# Mutating a minibinder against an archaeal DUF3860 protein

The target was a DUF3860 domain-containing protein from Archaea.

Target sequence: MGRKRWTPERQRTLKEADWIVGWLRQNGPATTRSIIQAMNTEGIELRANVLNKALRKSPFIVHCGYQELEGVELSLWDFDRSAPSTTETQSN

Starting binder: SPRELYLRFEAMHLAIMLKAAALMQLTEDLVREYGLSPAARRAIESVFDAIIDGDLRAFEEYRRRNQ

Folding the sequences together gives this model.
Amino acid sequence: MGRKRWTPERQRTLKEADWIVGWLRQNGPATTRSIIQAMNTEGIELRANVLNKALRKSPFIVHCGYQELEGVELSLWDFDRSAPSTTETQSN
Amino acid sequence: SPRELYLRFEAMHLAIMLKAAALMQLTEDLVREYGLSPAARRAIESVFDAIIDGDLRAFEEYRRRNQ
Repeated sequence: MGRKRWTPERQRTLKEADWIVGWLRQNGPATTRSIIQAMNTEGIELRANVLNKALRKSPFIVHCGYQELEGVELSLWDFDRSAPSTTETQSN
Repeated sequence: SPRELYLRFEAMHLAIMLKAAALMQLTEDLVREYGLSPAARRAIESVFDAIIDGDLRAFEEYRRRNQ
């Protein structure tokens, strides 16, 4: 139903998403800037505002608050710290 | 394993959100570049929304089958 073949673009996006999730799991909580810097080190280019929009929409990634850096409040992201359960849980 | 499956779900959903965000940015870029009318903008947004809705439904179906 709708997901028969992945285009090269979609395959690249899935690899990028997989990398972000893995990185955030090991290095979170982190700012969008930190994630972008880490991605750039791996040769992955992504606009910060695109990443921000995607992080805000993901139910598996949580906005942990803000980190003040040089007088600027930066949004702080992490993956959901709840352990995966055998039952479907997307509560709160 | 449940943890590997959870990571797979996170990656799949984030990929859809990255696509949605990229399509939103593309729409903004097209409006700016070509001066699209409000009606043309809404038509483009409607197509992109339908594509993302389809991706989300496929993801939810996949998730339910594999939990």

Every structure and outcome here was computed, not measured in an experiment.

1. The first mutant changed binder methionine 17 to glutamate and glutamine 25 to phenylalanine, both in helix 1. Their original contacts were unknown, as the starting binder could not be placed reliably on the target. The change was predicted to hurt binding. The mutant's placement was also uncertain, so no contacts explained the loss.

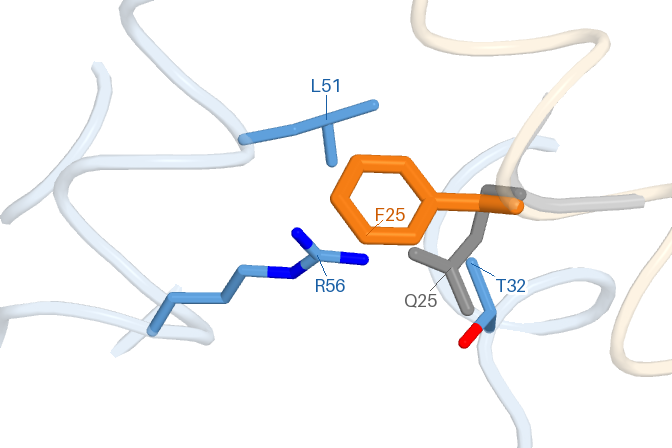
Glutamine 25 to phenylalanine near target Thr32, Leu51 and Arg56, with the old binder laid onto the new pose (old side chain gray, new orange, target residues blue). In every panel, a dashed line is a polar contact in that particular model; the text counts only contacts that most of the models share.

2. In helix 2, the next mutant changed phenylalanine 59 to glutamine, swapping an aromatic ring with no known partner for a polar amide. Predicted binding deteriorated. With neither design convincingly docked, the reason stayed unclear.

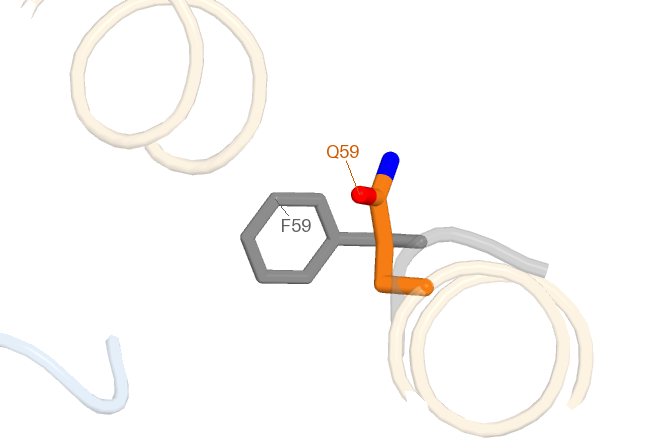
Phenylalanine 59 to glutamine, with the old binder laid onto the new pose and no target residue close enough to draw.

3. This mutant changed methionine 12 to lysine and alanine 15 to serine, making two helix 1 positions with unknown contacts more polar. Computed binding strength seemed level with the running best, still the starting binder. No dependable interface emerged.

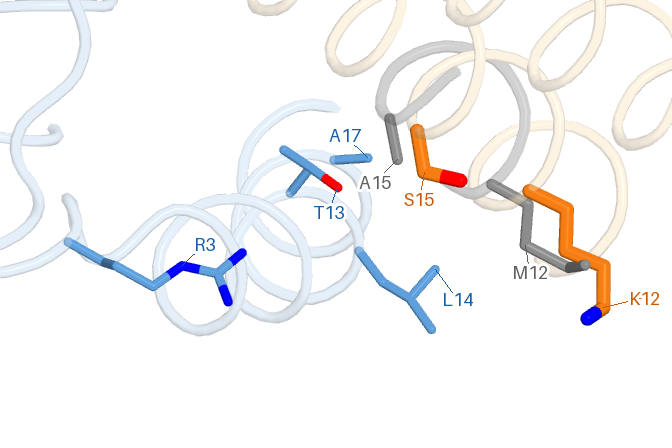
Methionine 12 to lysine and alanine 15 to serine, near target Arg3, Thr13, Leu14 and Ala17.

4. Alanine 58 to glutamate and phenylalanine 59 to aspartate put acids at two helix 2 positions without known partners. They left the modelled hold tighter, and this mutant became the running best. The binder now docked reliably, with Glu58 forming a salt bridge to target Arg10 and Asp59 making no lasting contact. That charge pair may have anchored the helix, though neither mutation was tested alone.

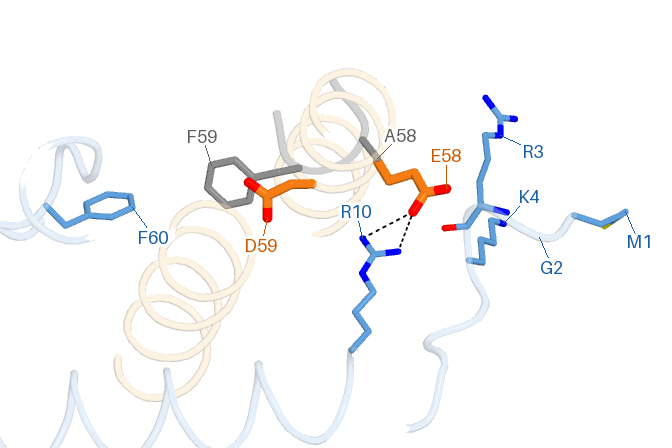
Alanine 58 to glutamate and phenylalanine 59 to aspartate, with target Arg3, Lys4, Arg10 and Phe60.

5. Arginine 65 to glutamate reversed a charge near the end of helix 2 that had no regular target partner. With it present, the hold was expected to stay about the same, and it was not kept. Glu65 found no partner either. Binder Asp55 lost its salt bridge to target Arg10, suggesting that bridge was dispensable.

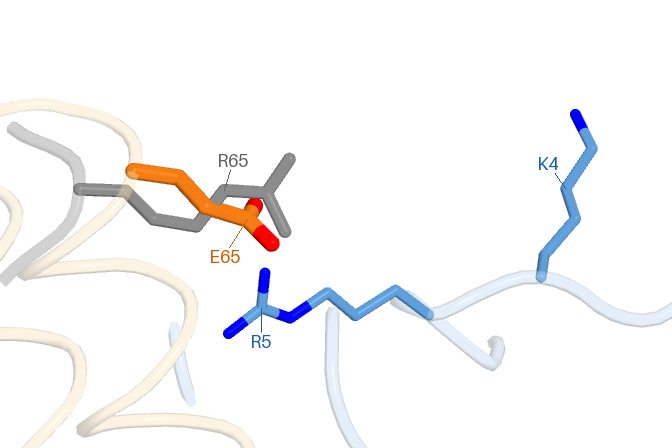
Arginine 65 to glutamate, near target Lys4 and Arg5.

6. Aspartate 55 to glutamine and glutamate 58 to tryptophan replaced both acids paired with target Arg10. The change was predicted to hurt binding severely. The binder no longer docked reliably, perhaps because the arginine needed at least one acidic partner, or because tryptophan was too bulky.

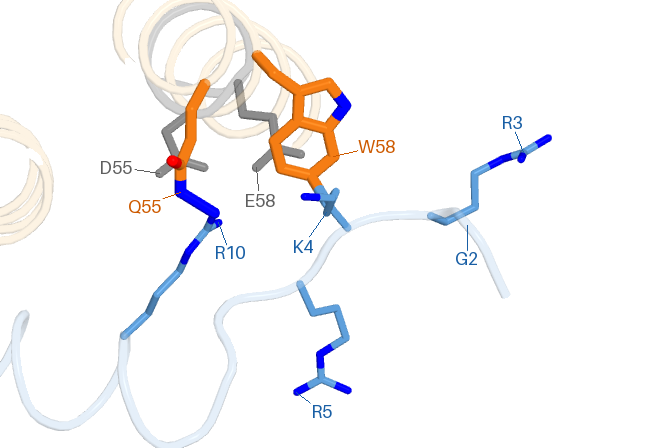
Aspartate 55 to glutamine and glutamate 58 to tryptophan, near target Arg3, Lys4, Arg5 and Arg10.

7. Next came histidine 13 to tyrosine and alanine 21 to tryptophan, in helix 1. The histidine had rested against target Pro59 and Phe60, the alanine against target Val50, Lys53 and Ala54. Predicted binding deteriorated sharply, and the placement became uncertain. Tryptophan plausibly overfilled a space suited to a methyl group, although the tyrosine could have contributed.

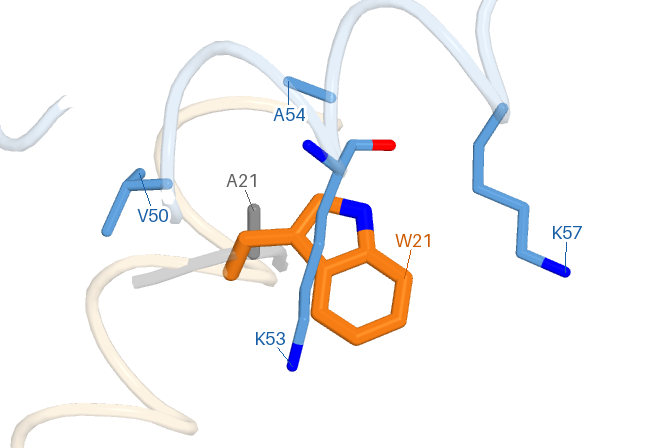
Alanine 21 to tryptophan, beside target Val50, Lys53, Ala54 and Lys57.

8. This mutant changed methionine 24 to glutamine and isoleucine 51 to glutamate. The methionine had touched target Lys53, while the isoleucine, in helix 2, had no consistent contact. Computed binding strength seemed higher than for the running best, and both mutations were carried forward. Gln24 stayed against Lys53 and added a hydrogen bond to target Lys57, while Glu51 remained unpaired. Either that bond or extra negative charge near a basic surface could have helped.

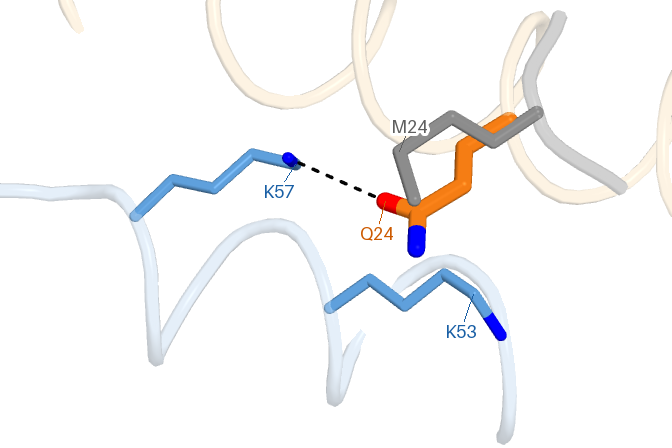
Methionine 24 to glutamine, beside target Lys53 and Lys57.

9. Glutamine 25 to tyrosine replaced a side chain that lay against target Arg47 and Val50 and hydrogen-bonded to target Lys53. It left the modelled hold looser. The ring met target Asn49, Val50 and Lys53 without that bond, and binder Glu28 lost its salt bridge to Lys53. The disturbance apparently outweighed gains elsewhere, including a bridge from binder Glu51 to target Lys4.

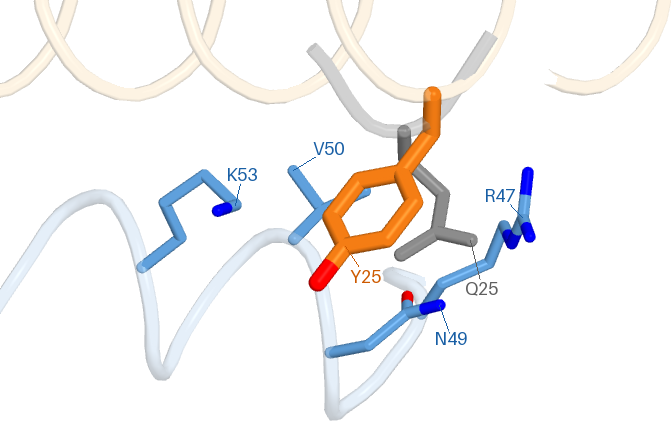
Glutamine 25 to tyrosine, among target Arg47, Asn49, Val50 and Lys53.

10. Leucine 7 to tyrosine and alanine 15 to valine enlarged two helix 1 residues, the first touching target Arg25 and the second target Thr13 and Leu14. With both present, the hold was expected to loosen. Each kept its partners, but binder Leu18 lost contact with target Thr13 and Ala17. The added bulk may have eased the helix off that surface.

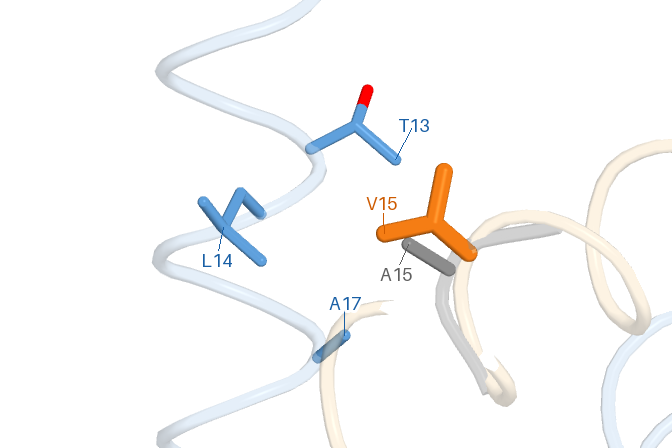
Alanine 15 to valine, near target Thr13, Leu14 and Ala17.

11. Glutamine 25 to tryptophan returned to the position facing target Arg47, Val50 and Lys53. The change was predicted to hurt binding badly. Trp25 touched only target Asn49, while binder Gln24 and Glu28 lost their polar links to target Lys57 and Lys53, respectively. The rigid double ring probably fitted poorly where a flexible amide had sat.

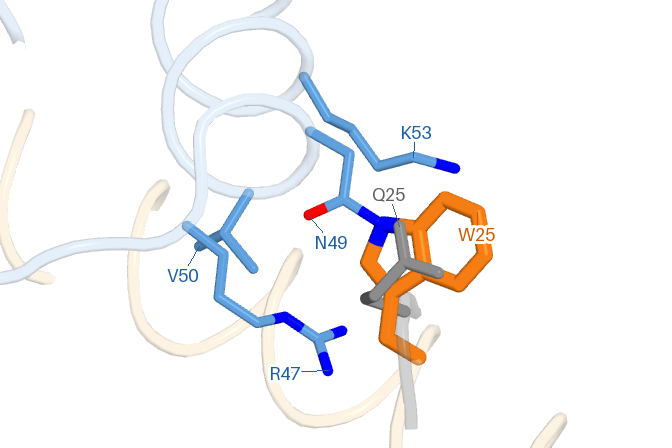
Glutamine 25 to tryptophan, among target Arg47, Asn49, Val50 and Lys53.

12. Glutamate 10 to alanine trimmed a helix 1 residue that formed a salt bridge with target Arg25 and leaned on target Phe60 and Phe79. Predicted binding improved greatly, making this the running best. Ala10 nestled against target Val21 and Phe60, and binder Tyr6 now reached both phenylalanines and hydrogen-bonded to the backbone of target Asp80. Clearing a charge from this hydrophobic patch probably let the tyrosine settle in, outweighing the lost bridge and some contacts lost by binder Ala21 and Gln24.

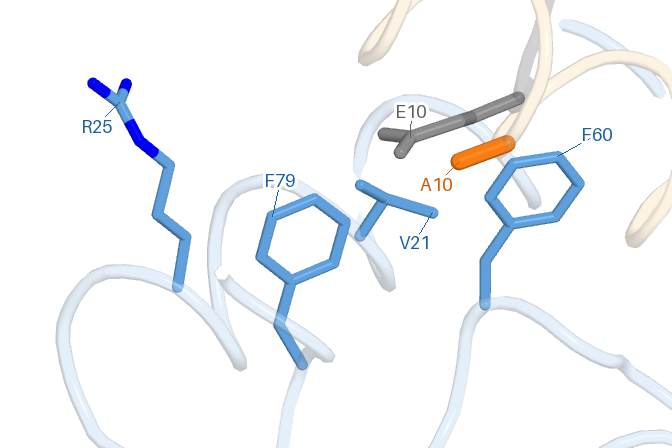
Glutamate 10 to alanine, beside target Val21, Arg25, Phe60 and Phe79.

13. Alanine 10 to glutamate, against target Val21 and Phe60, came with glutamate 58 to alanine, opposite target Arg10. Computed binding strength seemed far lower than for the running best. Glu10 regained its bridge to target Arg25, but binder Tyr6 lost its new contacts, and Ala58 had no partner. This fitted the idea that glutamate obstructed Tyr6, though losing the Arg10 bridge may also have mattered.

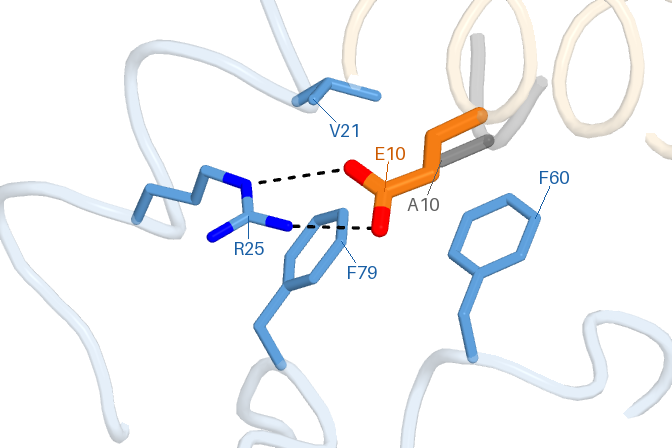
Alanine 10 to glutamate, beside target Val21, Arg25, Phe60 and Phe79.

14. This mutant changed tyrosine 6 to glutamate and alanine 11 to glycine. The tyrosine had engaged target Phe60, Phe79, Pro84 and the Asp80 backbone, and the alanine had touched target Asp18. The pair left the modelled hold looser. Glu6 kept only Phe79, and Gly11 merely grazed the target. Lost aromatic packing was a likely cause, as was glycine's tendency to destabilize helices.

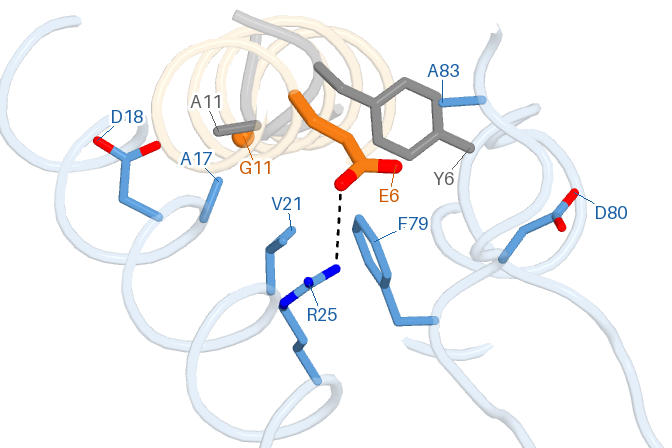
Tyrosine 6 to glutamate and alanine 11 to glycine, near target Asp18, Val21, Phe79 and Asp80.

15. Glutamate 28 to glutamine removed the helix 1 charge paired with target Lys53. With it present, the hold was expected to remain much the same, and it was not kept. Gln28 only brushed the lysine, and binder Gln24 lost touch with it. The bridge thus seemed to add little, so its loss alone probably did not explain mutants 9 and 11.

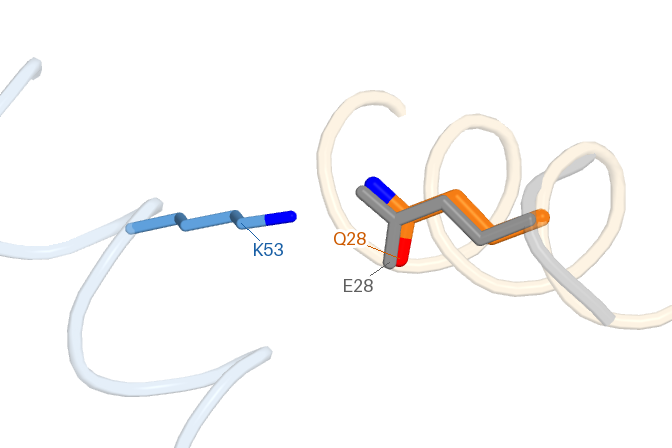
Glutamate 28 to glutamine, beside target Lys53.

16. Alanine 15 to methionine was combined with glutamine 25 to tyrosine. The alanine had touched target Thr13 and Leu14, and the glutamine target Arg47 and Val50, with its hydrogen bond now going to target Asn49. The change was predicted to be neutral for binding and was not kept. Met15 additionally reached target Trp6 and Arg10, while Tyr25 met target Asn49, Val50 and Lys53. Methionine's extra packing may have offset a cost from tyrosine, but it was never tested alone.

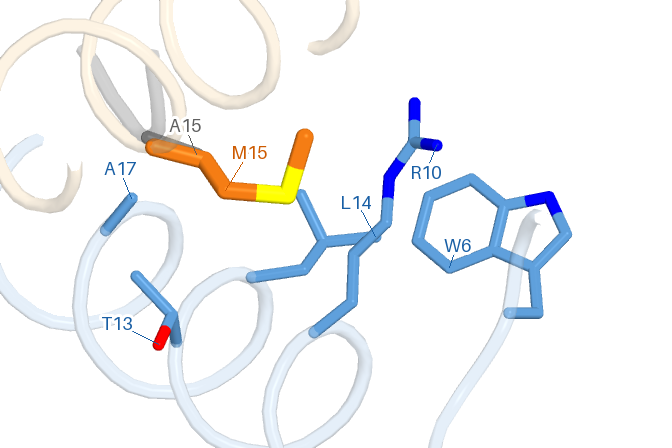
Alanine 15 to methionine, near target Trp6, Arg10, Thr13, Leu14 and Ala17.

The best design overall was mutant 12, predicted to bind far better than the start. It carried glutamate 10 to alanine, methionine 24 to glutamine, isoleucine 51 to glutamate, alanine 58 to glutamate and phenylalanine 59 to aspartate.

Final binder: SPRELYLRFAAMHLAIMLKAAALQQLTEDLVREYGLSPAARRAIESVFDAEIDGDLREDEEYRRRNQ

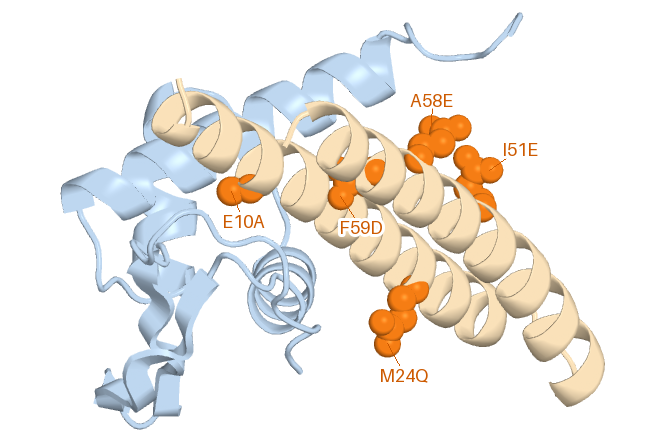
The final complex, with the target pale blue, the binder pale orange and side chains that differ from the start as orange spheres.

The predictions favored an interface carried mainly by helix 1. The clearest preference was for a small, uncharged residue at binder position 10, apparently letting aromatic Tyr6 cover target Phe60 and Phe79. Binder Leu14, Met17 and Leu18 formed a hydrophobic middle around target Ala17 and Ala54, flanked by His13 and alanines at 11 and 21. The target's basic residues were best met by flexible glutamines at binder positions 24 and 25, and by an acidic helix 2 with Glu58 facing target Arg10.

The predictions argued against glutamate at binder position 10 and aromatic rings at 25, especially tryptophan. On the weaker evidence of paired mutations, they also discouraged bulk at 21, losing the ring at 6 and removing both acids at 55 and 58. Salt bridges were not all worth keeping: beside the target's phenylalanines, the predictions favored close hydrophobic packing instead.